# Shaping a nanobody against a plasmid stabilization protein

The target was a bacterial plasmid stabilization system protein. Its binding site lay across several strands and their neighbouring loops, where hydrophobic side chains sat among charged residues and exposed backbone.

Target sequence: MLEIGFKPSFIKQFKQLEKDLRQEVEEKIELLKDKRNHATLKVHKLHGPLPGYWSFSVNYKTKIVFEQSGNEIVLLAIGNHDVYKN

Starting nanobody (VHH) sequence: EVQLVESGGGLVKPGGSLRLSCAASGFTLDDFPSAWFRQAPGKEREFVSAIRVSGRTYYADSVKGRFTISRDNAKNSLYLQMNSLRAEDTAVYYCAAKIPYYADGEWDTTLVWGQGTLVTVSS

Co-folded model of the target and the binder:
């Protein structure tokens, strides 16, 4: 089972979600802990020269970006329709 | 506006040390992976070192054991401590941050670059 960490910025976004979507996110995070579910979650690497960013699908409209290294995953941000900004 | 500004470059003799700094403005550096790259005259820009959001660090084989990447969140800055410098370390050093963005239903990334600081290692 993979270990899941959370950035404070992810937690802030998560708490702002509608209740049903928060529950769906929680369910998909549990699935993410097991690599056997990664194909169903559409886990894939993002472009770029530095190691680090991956994405998985919560549902058709909602995807989460994370870092993965070894047995550890750190959830970074939730994308639903907004451009990620500073 | 998002910016990275490097400083600390200069002329140093082989075996010497330098500490490079990279100040970030317009974003919180600790929220994104950041890295140092370098480009020697006539060569391609090459990876030197990176630090992930988790704090895990990576080094190119040519600098392992001699260079140390770190960041100071209170100063919103990235550092590269360079020890046991060699002539082949001569280059313009750039800091970069990997910024994720969500567009058209997909996550992607981009690099934000500084302007560079020159390090010359010479007798």
């Amino acid at each position: 089972m993979l270990e899941i960490g959370f950035k404070p910025s992810f937690i802030k976004q998560f708490k702002q979600l509608e209740k049903d979507l928060r529950q769906e996110v929680e369910e998909k995070i549990e699935l993410l802990k097991d690599k056997r579910n990664h194909a169903t979650l559409k886990v894939h690497k993002l472009h770029g020269p530095l190691p680090g960013y991956w994405s998985f699908s919560v549902n058709y409209k909602t995807k989460i970006v994370f870092e993965q290294s070894g047995n550890e995953i750190v959830l970074l941000a939730i994308g639903n329709h907004d451009v990620y900004k500073n | 506006e998002v910016q990275l500004v490097e400083s600390g470059g200069g002329l140093v003799k082989p075996g010497g040390s330098l500490r490079l700094s990279c100040a970030a403005s317009g974003f919180t550096l600790d929220d994104f992976p950041s890295a140092w790259f370098r480009q020697a005259p006539g060569k391609e820009r090459e990876f030197v070192s990176a630090i992930r959001v988790s704090g895990r660090t990576y080094y190119a084989d040519s600098v392992k054991g001699r260079f140390t990447i770190s960041r100071d969140n209170a100063k919103n800055s990235l550092y590269l401590q360079m020890n046991s410098l060699r002539a082949e370390d001569t280059a313009v050093y750039y800091c970069a941050a990997k910024i994720p963005y969500y567009a058209d239903g997909e996550w992607d990334t981009t690099l934000v670059w500084g302007q560079g600081t020159l390090v010359t290692v010479s007798s």

All structures and binding effects described here were computed, and none was measured. Residues are numbered sequentially along each chain, without an antibody numbering scheme.

The starting binder met the target through its three variable loops, CDR1, CDR2 and CDR3, and through part of its framework. Each variant was made by changing the current lead, the best binder up to that point, and was compared with it.

## Variant 1

When Val53 to Arg in CDR2 and Thr109 to Met in CDR3 were applied, predicted binding went down. Val53 had rested against target Lys7, Glu67 and Leu76, while Thr109 had hydrogen-bonded to the backbone of target His47. Methionine has no hydroxyl for that bond, but the complex could not be modelled reliably, so the cause remained open.

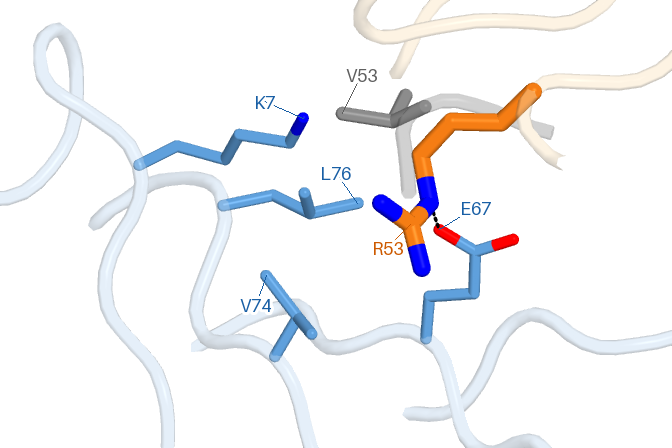
Binder Val53 to Arg is shown with the old side chain gray, the new one orange, and target Lys7, Glu67, Val74 and Leu76 blue. These views use one predicted model apiece and draw its polar contacts as dashes; a bond that most other predictions lack is treated as absent in the text.

## Variant 2

The variant with Val53 to Trp and Tyr102 to Gln lost predicted affinity. In CDR3, Tyr102 had lain against target Lys63, Gly79, Asn80 and His81. Losing its ring may have been costly, as may the added bulk at position 53, but no dependable structure emerged to separate the two.

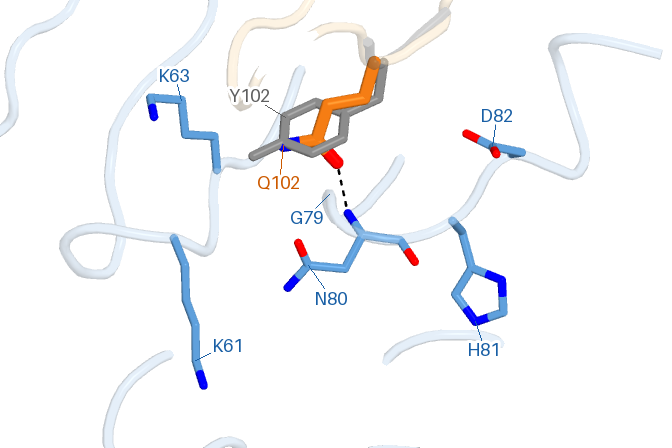
Binder Tyr102 to Gln is shown beside target Lys61, Lys63, Gly79, Asn80 and His81.

## Variant 3

Within CDR3, changing Tyr102 to Leu and Asp108 to Tyr decreased predicted affinity. Asp108 had only grazed target Leu46, which made the loss of the well-packed Tyr102 the likelier cause. The variant's placement on the target was too uncertain to confirm this.

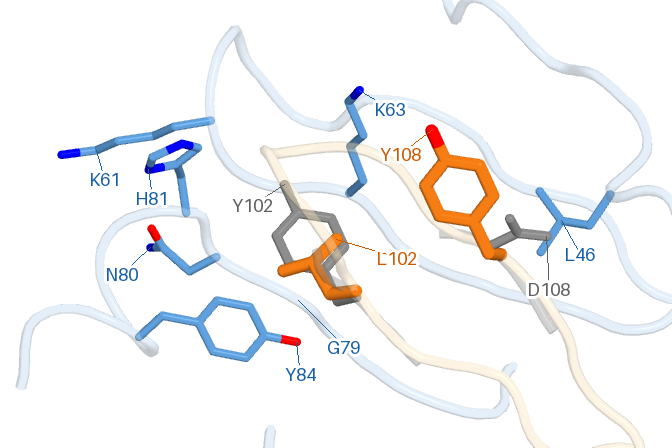
Binder Tyr102 to Leu and Asp108 to Tyr appear with target Leu46, Lys63, Gly79 and His81.

## Variant 4

With Lys98 changed to Asp in CDR3, the predicted interaction was strongly favoured, and this variant became the current lead. Aspartate kept the packing against target Leu50 and Tyr53, although hydrogen bonds from binder positions 98 and 109 to the backbone of target Leu50 and His47 were lost. Binder Arg52 gained a salt bridge to target Glu67 and a hydrogen bond to the backbone of target Pro51. A shorter or negatively charged side chain may have let the binder seat better.

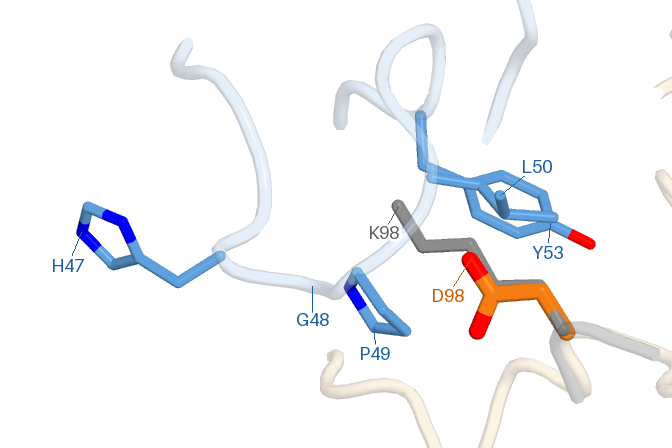
Binder Lys98 to Asp is shown near target His47, Pro49, Leu50 and Tyr53.

## Variant 5

Against the target, the Trp107 to Ile variant was predicted to perform far worse than the current lead. This CDR3 tryptophan had covered target Leu46 and the strand segments Lys63 to Val65 and Ala77 to Gly79, and had hydrogen-bonded to the Lys63 backbone. No reliable complex was obtained, but isoleucine was probably too small for that surface, and its side chain cannot donate a hydrogen bond.

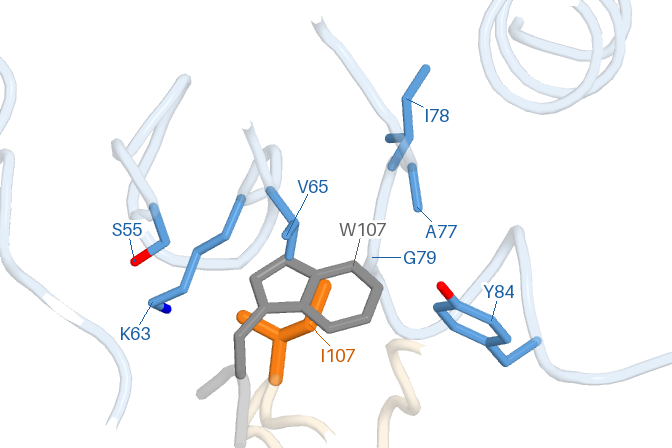
Binder Trp107 to Ile appears among target Ser55, Lys63, Val65, Ala77, Ile78 and Gly79.

## Variant 6

When Val53 to Tyr and Tyr102 to Phe were applied, predicted binding went up, and both changes entered the current lead. Binder Tyr53 reached target Val74 while retaining contact with Lys7 and Leu76. Phe102 gave up a hydrogen bond to the backbone of target Lys61 but preserved the ring's packing, suggesting that the hydroxyl was dispensable. Neither change could be credited alone.

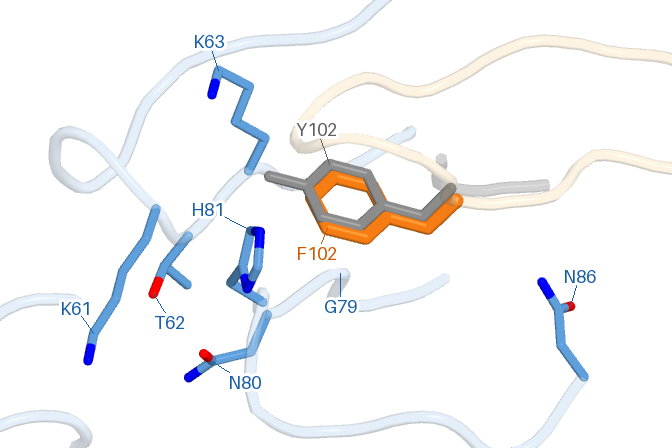
Binder Tyr102 to Phe is shown with target Lys61, Lys63, Gly79, Asn80 and His81.

## Variant 7

The Trp107 to Tyr variant suffered a large loss of predicted affinity. Tyrosine touched the same target residues, but its hydrogen bond went to the backbone of Gly79 instead of Lys63. The site appeared to need the breadth and bonding geometry of tryptophan's indole, which a smaller aromatic ring could not reproduce.

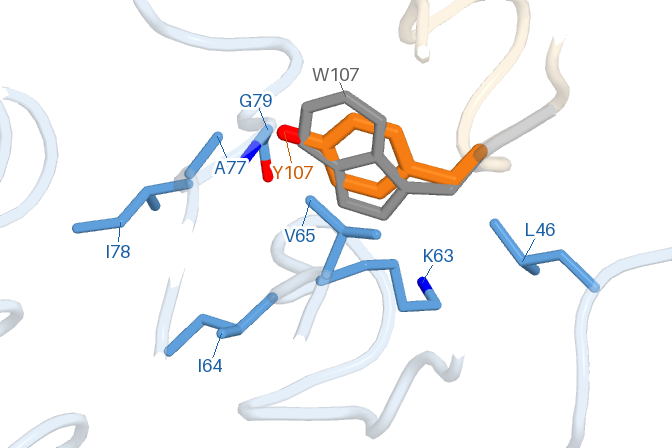
Binder Trp107 to Tyr appears against target Leu46, Lys63, Val65, Ala77 and Gly79.

## Variant 8

Changing Phe32 to Arg in CDR1 and Phe102 to Val sharply decreased predicted affinity. Phe32 had made only marginal contact with target Tyr53, whereas Phe102 had covered target Lys63, Gly79 and Asn80. Valine may have been too short, and arginine may have disturbed CDR1, but there was no trustworthy model of the new contacts.

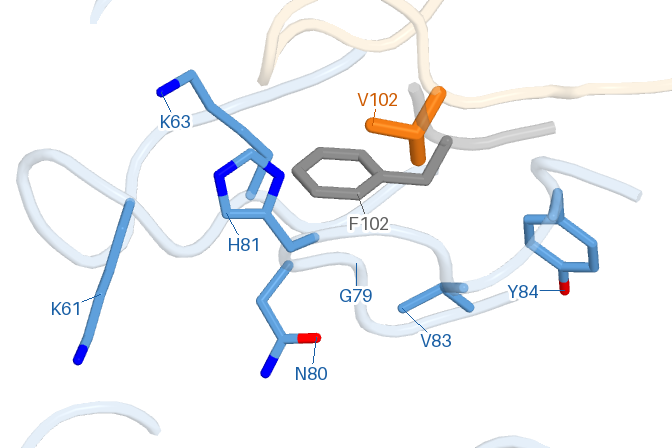
Binder Phe102 to Val is shown near target Lys63, Gly79, Asn80 and His81.

## Variant 9

With Phe32 changed to Met and Thr109 to Asp, the predicted interaction was strongly disfavoured. Met32 stayed at the fringe of the interface, while Asp109 still touched target Tyr53 and added a hydrogen bond to the backbone of target Gly48. Binder Arg52 lost its bond to the backbone of target Gly52, but the contacts did not explain so large a decline.

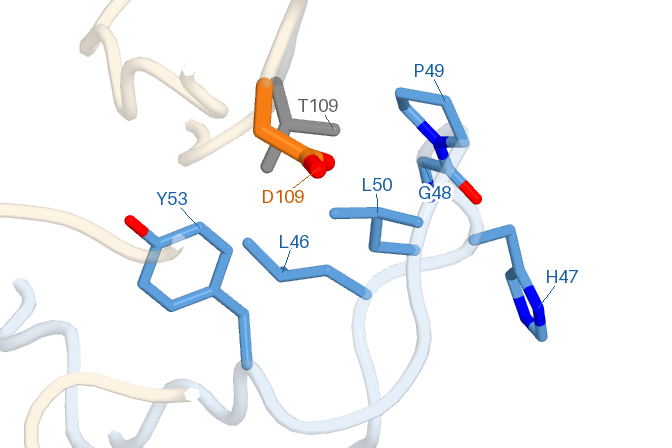
Binder Thr109 to Asp appears beside target Leu46, His47, Gly48 and Tyr53.

## Variant 10

The Phe102 to Leu variant was predicted to perform far worse than the current lead. Leucine kept contact with target Gly79 but no longer reached Lys63 or Asn80. Because this change stood alone, it suggested that hydrophobicity was insufficient here and that the surface suited a broad, flat ring.

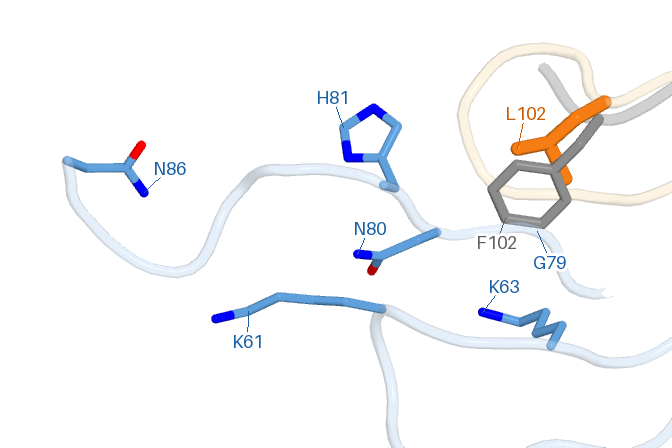
Binder Phe102 to Leu is shown facing target Lys63, Gly79, Asn80 and His81.

## Variant 11

When Pro33 to Arg in CDR1 and Asp98 to Leu were applied, predicted binding went down. Arg33 formed a salt bridge with target Glu67, while binder Arg52 lost its own, so the arginines may have competed for the same carboxylate. Leu98 kept the contacts of aspartate, and its share in the decline was unresolved.

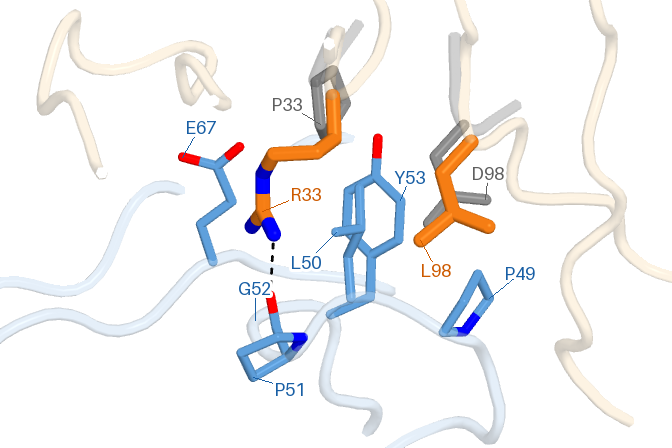
Binder Pro33 to Arg and Asp98 to Leu appear with target Leu50, Pro51, Tyr53 and Glu67.

## Variant 12

The Ser54 to Lys variant lost predicted affinity. In CDR2, serine had hydrogen-bonded to target Glu67 through both its backbone and its side chain. Lysine exchanged these bonds for a salt bridge with target Glu72. An ion pair on a long, flexible side chain was probably poor compensation.

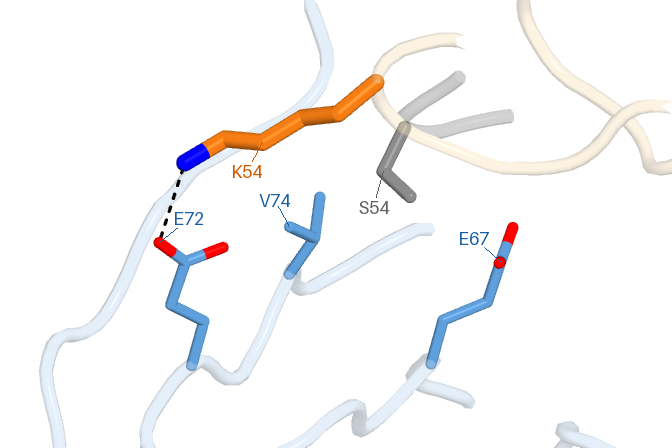
Binder Ser54 to Lys is shown near target Glu67, Glu72 and Val74.

## Variant 13

Within CDR3, the Glu106 to Arg change left predicted affinity about the same and was not carried forward. Glutamate had formed a salt bridge with target Lys63, whereas arginine found no lasting partner. That bridge apparently contributed little, perhaps because water competes well for surface charges.

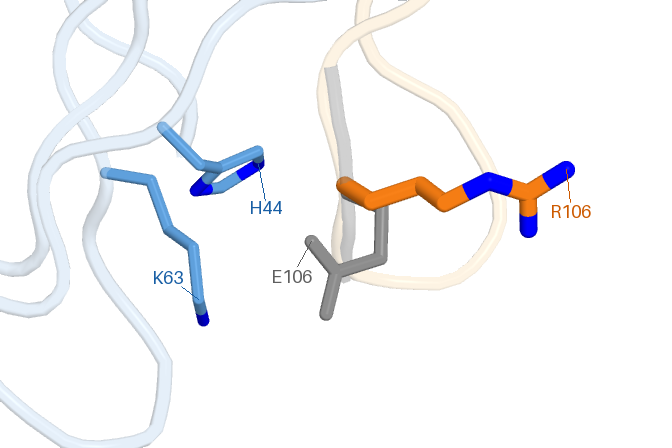
Binder Glu106 to Arg appears beside target His44 and Lys63.

## Variant 14

With Pro33 changed to His and Arg52 to Leu, the predicted interaction was favoured, and the pair joined the current lead. Proline had touched only target Tyr53. Histidine also packed against target Gly52 and Glu67, hydrogen-bonded to the Gly52 backbone, and bonded through its own backbone to target Tyr53. In CDR2, Leu52 kept arginine's packing without its salt bridge or hydrogen bonds. Replacing proline frees a backbone NH, which may have helped, although the two changes were not tested separately.

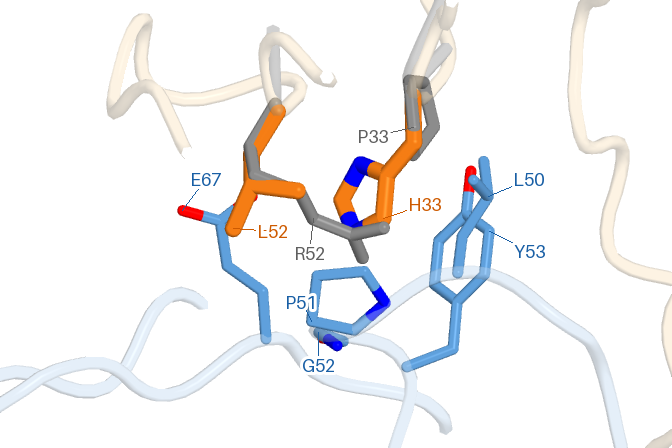
Binder Pro33 to His and Arg52 to Leu are shown with target Pro51, Gly52, Tyr53 and Glu67.

## Variant 15

The variant with His33 to Asn and Phe102 to Asn was predicted to perform far worse than the current lead. Asn33 lost the packing against target Gly52 and Glu67, and Asn102 lost that against target Lys63 and Gly79. Hydrogen bonds from the CDR2 backbone to target Glu67 also disappeared. The small amides probably filled one or both sites less well than rings had.

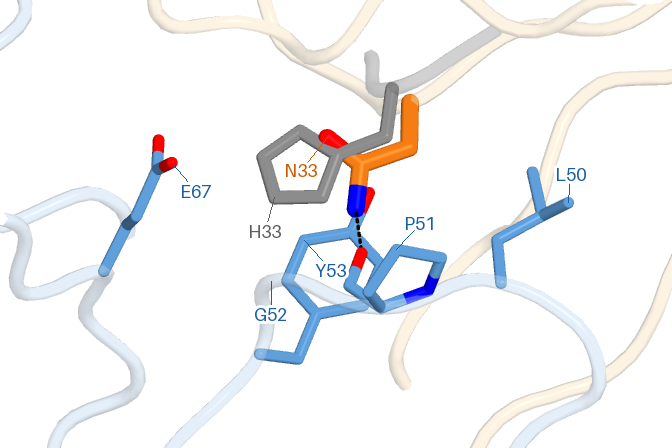
Binder His33 to Asn appears near target Pro51, Gly52, Tyr53 and Glu67.

## Variant 16

When Leu52 to Lys and Phe102 to Leu were applied, predicted binding went down. Lys52 gained a hydrogen bond to the backbone of target Gln68, but Leu102 again touched only target Gly79. Given variant 10, the missing ring was the likely liability, while the effect of lysine remained uncertain.

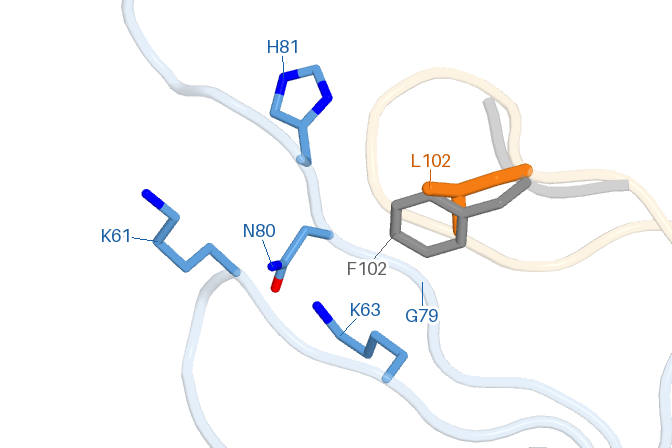
Binder Phe102 to Leu is shown with target Lys61, Lys63, Gly79, Asn80 and His81.

## Variant 17

The binder's Tyr53 to Gln variant lost predicted affinity. Glutamine still touched target Leu76 and hydrogen-bonded to the target's own Tyr53, but it lost the packing against target Lys7 and Val74 and the backbone bond to Glu67. This largely nonpolar patch seemed better served by the tyrosine ring.

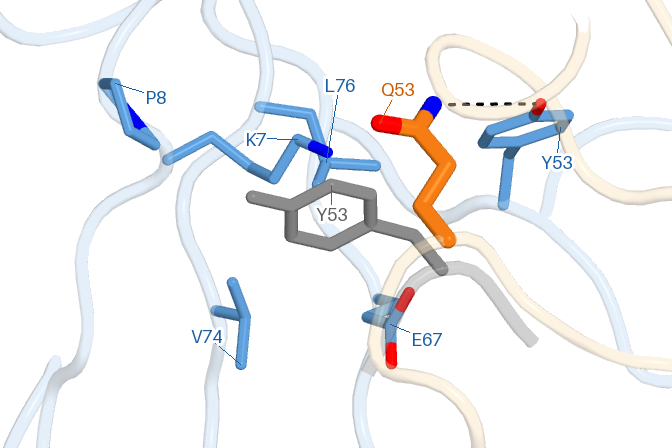
Binder Tyr53 to Gln appears among target Lys7, Tyr53, Glu67, Val74 and Leu76.

## Variant 18

Within CDR3, changing Pro100 to Leu and Asp108 to Thr decreased predicted affinity. Leu100 kept contact with target Tyr53 and added Val65, Thr108 remained peripheral, and binder Trp107 lost contact with target Ser55. Proline may have held the loop in a useful shape, although a role for Asp108 could not be excluded.

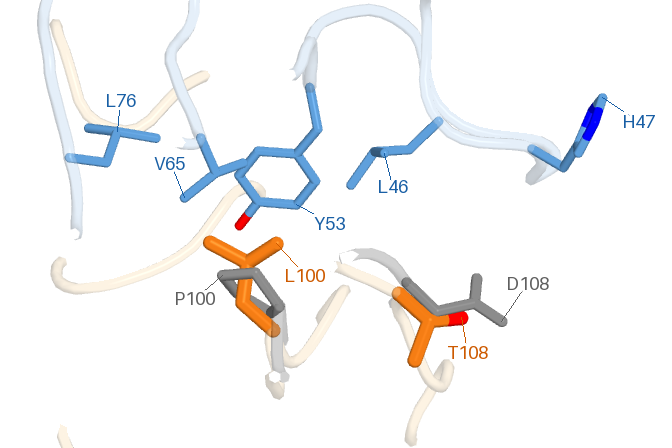
Binder Pro100 to Leu and Asp108 to Thr are shown near target Leu46, His47, Tyr53 and Val65.

## The final design and the target's preferences

Variant 14 was the best design overall and was predicted to bind far better than the start. It carried Pro33 to His, Arg52 to Leu, Val53 to Tyr, Lys98 to Asp and Tyr102 to Phe.

Final sequence: EVQLVESGGGLVKPGGSLRLSCAASGFTLDDFHSAWFRQAPGKEREFVSAILYSGRTYYADSVKGRFTISRDNAKNSLYLQMNSLRAEDTAVYYCAADIPYFADGEWDTTLVWGQGTLVTVSS

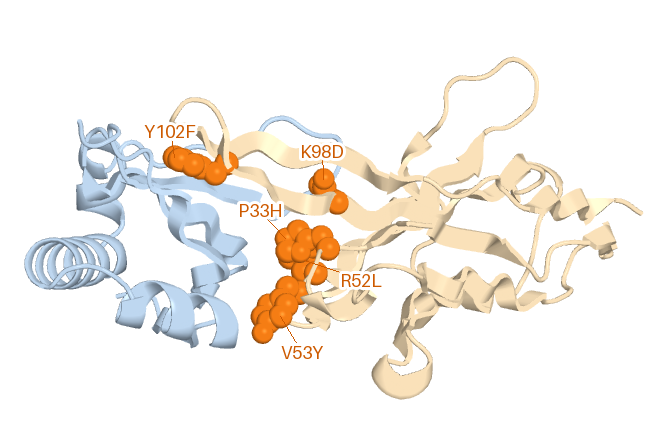
The final complex is shown with the target pale blue, the binder pale orange, and the side chains that differ from the start as orange spheres.

The predictions favoured a binder anchored by aromatic residues in CDR3: tryptophan at position 107 across the target's strands, and phenylalanine at 102 against target Lys63 and Gly79 to His81. At binder position 98, beside target Leu50 and Tyr53, they strongly preferred aspartate to lysine.

Around target Glu67, they favoured binder His33 paired with Leu52, a small hydrogen-bonding serine at 54, and tyrosine at 53 reaching target Val74 and Leu76. Binder Pro100 and Thr109 were best retained, though that evidence came only from paired changes, while position 106 tolerated a reversal of charge.

The changes to avoid, according to the predictions, were smaller side chains at binder position 107, nonaromatic ones at 102, glutamine at 53, and lysine at 54 or 98. A new salt bridge or hydrogen bond generally did not repay the loss of ring packing or of existing backbone bonds.